Researcher: The target is a DNA-entry nuclease from Bacillales: MSLIDGSVKYDDQGRMKYHPKYHTRHGKRFTEDELIYLCKFWEIDNIRDLSLGLGKTEMTLASRITNLKKSGKYEVYKAMELSD

The starting antibody Fv, numbered sequentially along each chain, is: VH: QVQLQQSDAELVKPGASVKISCKASGYTFTRFVMHWAKQKPEQGLEWIGYILPKVGAAKYNEKFKGKATLTADKSSSTAYMQLNSLTSEDSAVYFCKRGSIEHWGQGTTLTVSS VL: DIQMTQSPASLSVSVGETVTITCRASENIKNRLAWYQQKQGKSPQLLVYAASNLADGVPSRFSGSGSGTQYSLKINSLQSEDFGSYYCQHYLNTPETFGGGTRLEIK

Folding the sequences together gives this model.
Amino acid sequence: MSLIDGSVKYDDQGRMKYHPKYHTRHGKRFTEDELIYLCKFWEIDNIRDLSLGLGKTEMTLASRITNLKKSGKYEVYKAMELSD
Amino acid sequence: QVQLQQSDAELVKPGASVKISCKASGYTFTRFVMHWAKQKPEQGLEWIGYILPKVGAAKYNEKFKGKATLTADKSSSTAYMQLNSLTSEDSAVYFCKRGSIEHWGQGTTLTVSS
Amino acid sequence: DIQMTQSPASLSVSVGETVTITCRASENIKNRLAWYQQKQGKSPQLLVYAASNLADGVPSRFSGSGSGTQYSLKINSLQSEDFGSYYCQHYLNTPETFGGGTRLEIK
């Protein structure tokens, strides 16, 4: 059992900054499965929960969603079926 | 299909401890935070905390620090909540839930009686 | 911590009537609001998420609205299966808090 580490730092908007324990997928490209998960749950989960689950920072997720919406791909991924 | 199956109802004496389980299926257990909530008839629903199964890290509502301990076993896709030093105030139905709003387990009724 | 104030605490209404339940948040929750229905002895069932989106399988007679600090759940043409308890919940941050509930009873 462990608690969220006291060494975790937050930016001016209260988002968790990068931490290797929590953001294990940091710097790696989103897989299609990860994009489907992100888009399907963007409105269902809070961003912290999504960030912890995907292993990417909250800033990375927000930026990716913005870009997906601008390109029209957000609704496409949101409609796809998740694979196991 | 996403399913959260919780352990059976418990009847326990004051001062004891109990460990409630929540077995997940139908999704990637390590991809989601698992939340827990308490419901008393007269006081409604309270958020207890969450566990991140991927790394075993938990966050607690201040009201439940010292009372509740959240853990997860990745190999069995099961989350656990231990409640310590039980009193009649701990009598309630306890739910696990995947993420913030969906999906909920069926609930586990805890009765603390002398 | 964000507090959710839900009203009314109970309602007694007839089948076919229209019901509105409200929740007020102590601060802006940016539409991160869910509505649940709960039958006696059962777990909460999601009705609405993100303030206005119906969950899968929820009849269209349910609708959610609102923004900022003020949110509502409306049930049109109430059916016998709609009686039970209703809760709102914010999910902007932790702790994720719930409204006090509304018990909807048959008149």

All structures and binding outcomes here come from computation, not measurement. What does light p.Tyr91Val do?

Modeller: It scores below the starting design. In CDR-L3, Tyr91 hydrogen-bonds to the backbone of target Glu43 and packs against Ile44 and Asp45. Valine makes only a backbone hydrogen bond to target Asn46, and heavy Lys54 and Ser100 lose bonds too. The missing polar side chain may be the cause.

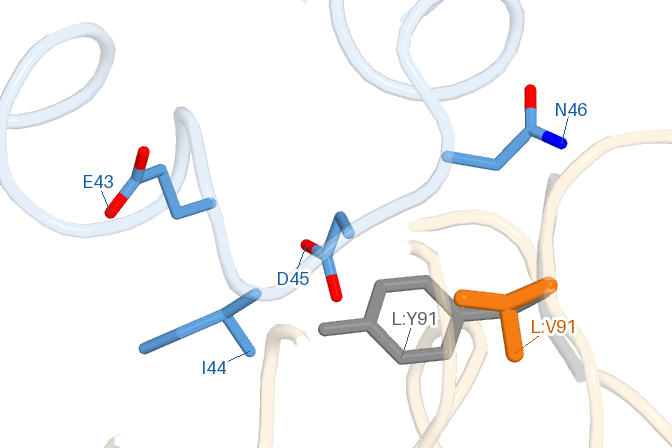
Light p.Tyr91Val beside target Glu43 to Asn46, with the old side chain gray, the new one orange and target residues blue. In every panel, a dashed line is a polar contact in that particular model; some don't hold up in repeat predictions, and the text doesn't count them.

Researcher: And heavy p.Val33Tyr?

Modeller: That mutant falls far below the starting design. Val33, in CDR-H1, rests against target Asp49 and Leu52. Tyrosine yields no reliable placement, so its contacts are unknown, but the ring may be too big for this spot.

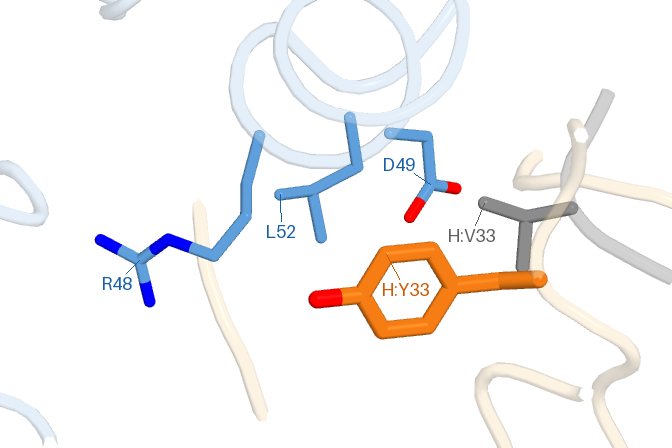
Heavy p.Val33Tyr with target Arg48, Asp49 and Leu52.

Researcher: What about heavy p.Ile101Val?

Modeller: It scores above the start and becomes the working design. Both side chains pack against target Ile44 from CDR-H3. Heavy Ser100 now also leans on target Asp45, although heavy Arg31 loses its salt bridge to target Asp33. Trimming a carbon may let the loop settle closer.

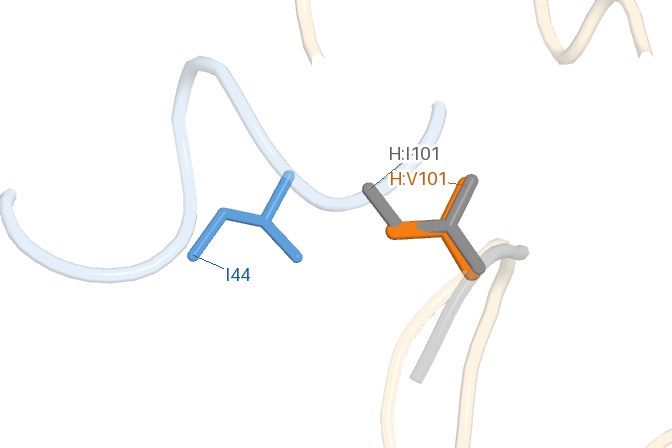
Heavy p.Ile101Val with target Ile44.

Researcher: In the same loop, how does heavy p.Gly99Trp fare?

Modeller: Far below the working design. Gly99 only grazes target Asp45 and Asp49, and with tryptophan the predicted arrangement is too uncertain to read. There may be no room for a side chain, or the loop may need glycine's backbone freedom.

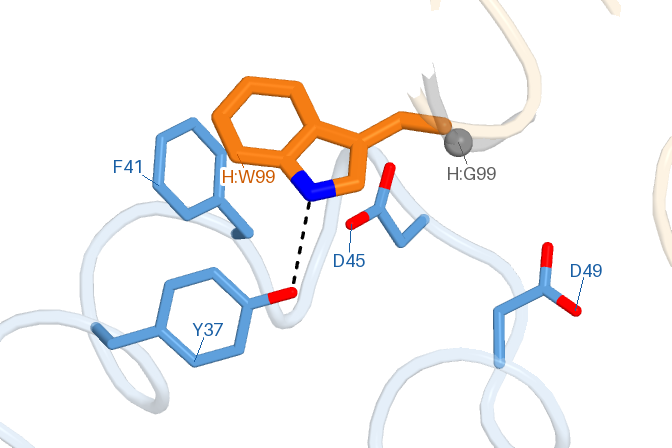
Heavy p.Gly99Trp with target Tyr37, Phe41, Asp45 and Asp49.

Researcher: What happens with heavy p.Lys59Ile?

Modeller: The mutant scores below the working design. Lys59, in CDR-H2, sits near the similarly charged target Arg48, while isoleucine packs against target Leu3 and Ile4. Trading repulsion for hydrophobic contact would ordinarily help, so the contacts don't explain this result.

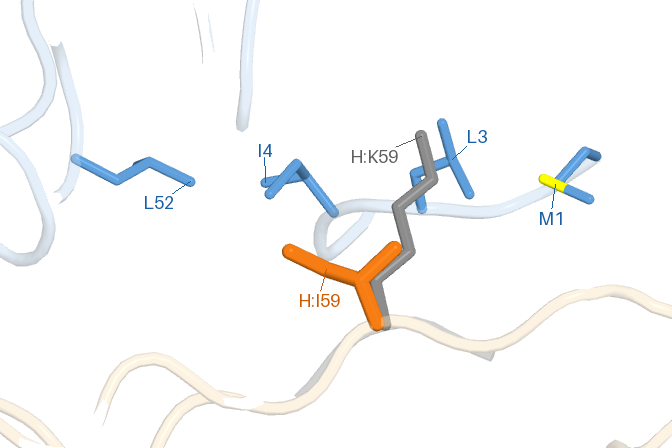
Heavy p.Lys59Ile with target Met1, Leu3, Ile4 and Leu52.

Researcher: Back on the light chain, what about p.Tyr91Asn?

Modeller: It scores about level, so tyrosine stays. Asparagine gives up tyrosine's packing on target Ile44, Asp45 and Asn46, but hydrogen-bonds to the backbone of Ile44 in place of Glu43. Elsewhere, heavy Arg31 regains its salt bridge and light Asn53 loses a bond to target Glu43. Set against valine, this suggests that a side chain able to bond to the target backbone matters more than size.

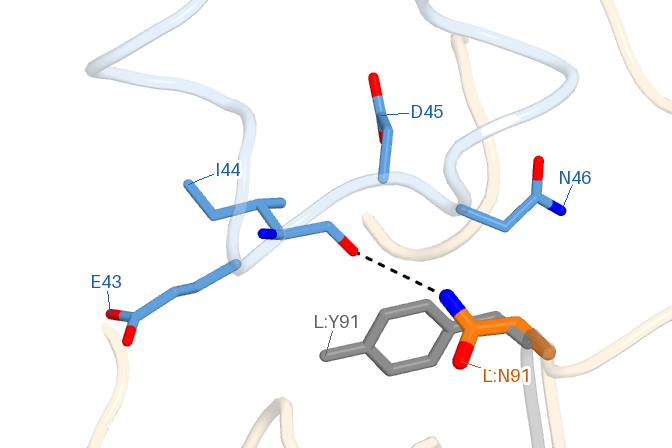
Light p.Tyr91Asn with target Glu43, Ile44, Asp45 and Asn46.

Researcher: And heavy p.Gly56Asn?

Modeller: This one scores above the working design and replaces it. Neither residue makes a lasting contact with the target, so the interface offers no explanation. An effect on the shape of CDR-H2 is possible, but that is a guess.

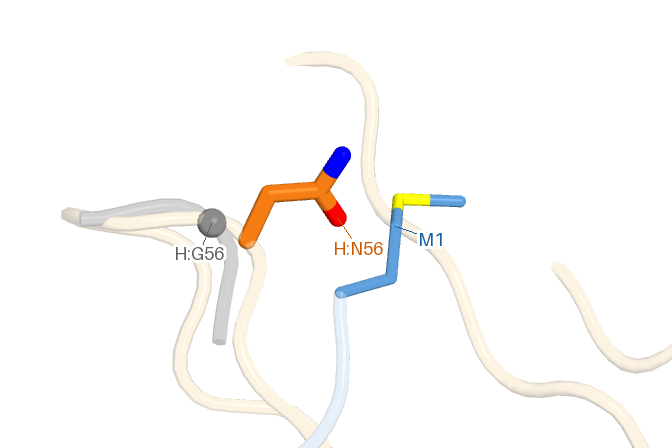
Heavy p.Gly56Asn with target Met1.

Researcher: Next door, what does heavy p.Ala57Ser do?

Modeller: The score hardly moves, and alanine is kept. Serine preserves alanine's packing against target Tyr22 and adds a hydrogen bond to it. That bond may only repay the cost of taking the hydroxyl away from water.

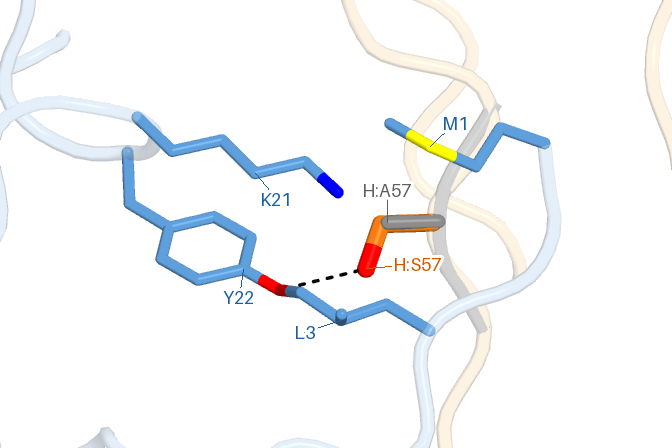
Heavy p.Ala57Ser with target Met1, Leu3, Lys21 and Tyr22.

Researcher: How about heavy p.Ser100Leu?

Modeller: It lands far below the working design. From CDR-H3, Ser100 hydrogen-bonds to target Asp45, Asp49, and both the backbone and side chain of Asn46. Leucine keeps the bond from its own backbone to Asp45 and packs on target Ile44, but loses the rest. A bulky nonpolar group probably leaves this polar patch short of partners.

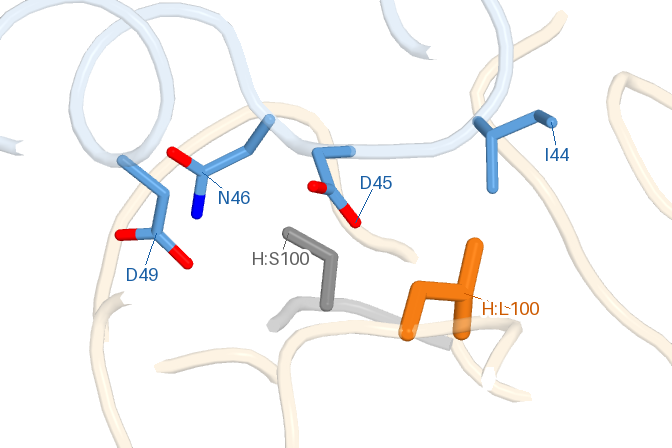
Heavy p.Ser100Leu with target Ile44, Asp45, Asn46 and Asp49.

Researcher: What does light p.Tyr91Leu give?

Modeller: A score below the working design. Tyrosine's packing and its bond to the target Glu43 backbone give way to a faint contact with target Asn46. Light Arg32 also loses its bonds to the backbone of target Trp42 and Asp45, and light Asn53 its bond to Glu43. As with valine, a purely hydrophobic side chain seems a poor match for this stretch.

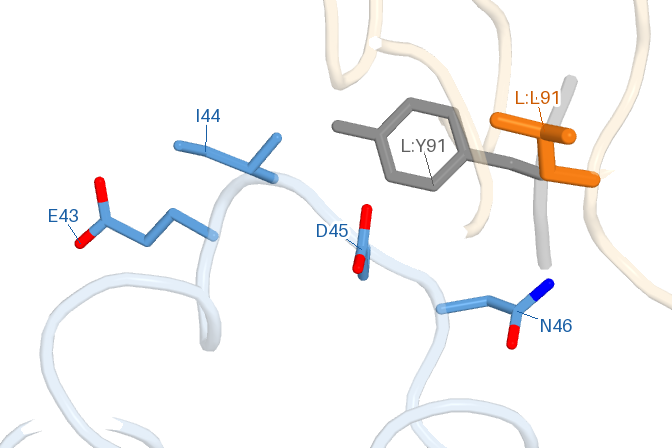
Light p.Tyr91Leu with target Glu43, Ile44, Asp45 and Asn46.

Researcher: And heavy p.Gly99Arg?

Modeller: That scores far below the working design. Where glycine barely reaches the target, arginine packs on Phe41 and Asp45 and forms a salt bridge with Asp45. However, heavy Ser100 loses its backbone bond and packing with that same aspartate. Together with tryptophan, this suggests that a large residue here disturbs the loop, even when its charge suits the target.

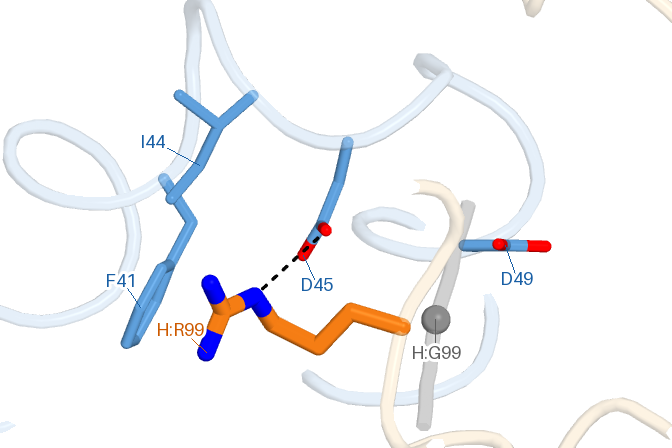
Heavy p.Gly99Arg with target Phe41, Ile44, Asp45 and Asp49.

Researcher: What about heavy p.Thr28Val?

Modeller: It comes out about even and is not carried forward. Thr28, in CDR-H1, just brushes target Asp84, and valine has no steady partner. This position appears to lie at the edge of the interface, where a hydroxyl matters little.

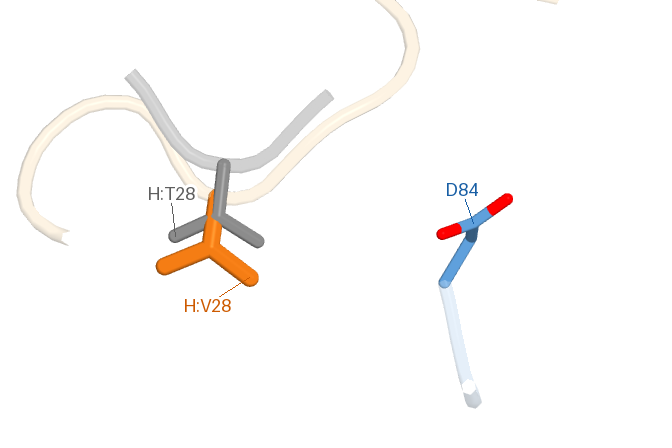
Heavy p.Thr28Val with target Asp84.

Researcher: How does heavy p.Tyr50Ala compare?

Modeller: It scores much the same, and the working design keeps tyrosine. The CDR-H2 ring packs on target Leu3 and Leu52, whereas alanine reaches neither. Heavy Val33 also loses target Leu52, and heavy Ser100 its bond to target Asp49. New packing, of heavy Tyr60 on target Ile4 and light Tyr91 on target Glu43, may compensate, or the ring may simply contribute little.

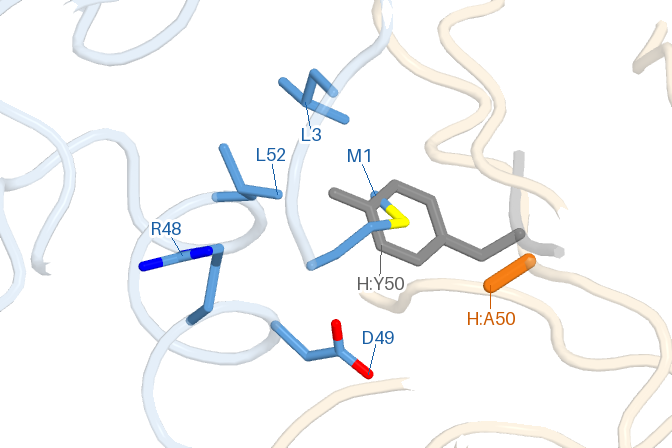
Heavy p.Tyr50Ala with target Met1, Leu3, Arg48, Asp49 and Leu52.

Researcher: And heavy p.Val55Gly?

Modeller: The mutant drops below the working design. Val55, in CDR-H2, lies against target Lys21 and Tyr22, and glycine holds on to neither. Losing that nonpolar contact is a likely cause, though glycine may also loosen the loop.

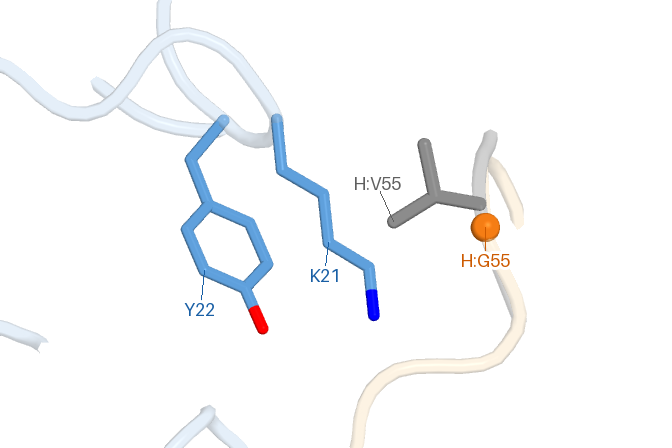
Heavy p.Val55Gly with target Lys21 and Tyr22.

Researcher: What does heavy p.Leu52Phe do?

Modeller: It scores above the working design and is carried forward. In CDR-H2, leucine packs on target Tyr22 and Leu52, while phenylalanine covers target Leu52 and Gly53. Heavy Lys54 moves its hydrogen bond from the backbone of target Gly53 to Thr24, and heavy Ser100 loses its bond to target Asp49. A flat ring may fit well over the glycine, which has no side chain to obstruct it.

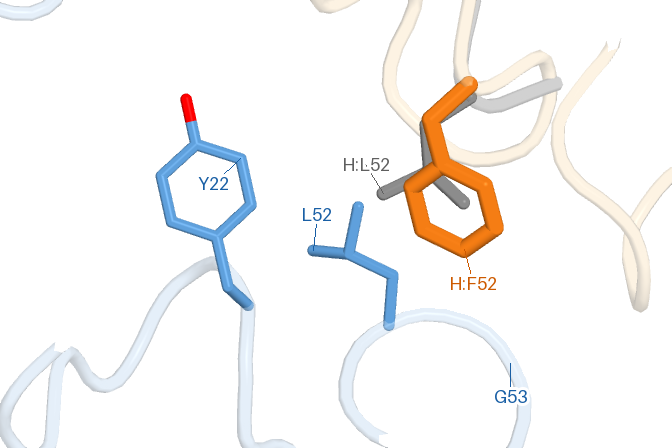
Heavy p.Leu52Phe with target Tyr22, Leu52 and Gly53.

Researcher: Which design is best overall?

Modeller: The one carrying heavy p.Leu52Phe/p.Gly56Asn/p.Ile101Val. It scores far above the start, and its interface is predicted with confidence. Its sequence is: VH: QVQLQQSDAELVKPGASVKISCKASGYTFTRFVMHWAKQKPEQGLEWIGYIFPKVNAAKYNEKFKGKATLTADKSSSTAYMQLNSLTSEDSAVYFCKRGSVEHWGQGTTLTVSS VL: DIQMTQSPASLSVSVGETVTITCRASENIKNRLAWYQQKQGKSPQLLVYAASNLADGVPSRFSGSGSGTQYSLKINSLQSEDFGSYYCQHYLNTPETFGGGTRLEIK

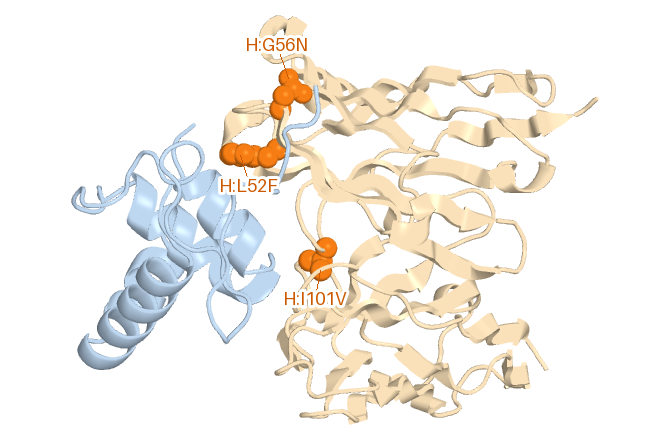
The whole final complex, with the target pale blue, the binder pale orange and side chains that differ from the start as orange spheres.

Researcher: So what does this target want from a binder?

Modeller: The predictions favor small residues in CDR-H3 against target Ile44 to Asp49: glycine at heavy 99, serine at 100 for its bonds to Asp45 and Asn46, and valine at 101 on Ile44. At light 91 they favor a side chain that can hydrogen-bond to the target backbone, either tyrosine or asparagine.

Around target Leu52 and Gly53, they favor a compact valine at heavy 33 and phenylalanine at heavy 52, with valine at heavy 55 covering target Lys21 and Tyr22. Asparagine at heavy 56 and lysine at heavy 59 are preferred for reasons the contacts don't reveal, while heavy 28, 50 and 57 tolerate the substitutions tried. Heavy Arg31 and Phe32 on target Tyr37, heavy His35 on target Asp49 and light Arg32 on the target backbone also form part of the modelled interface, though their importance is untested.

The predictions argue against bulk at heavy 33, 99 and 100, aliphatic side chains at light 91, and removing the side chain at heavy 55.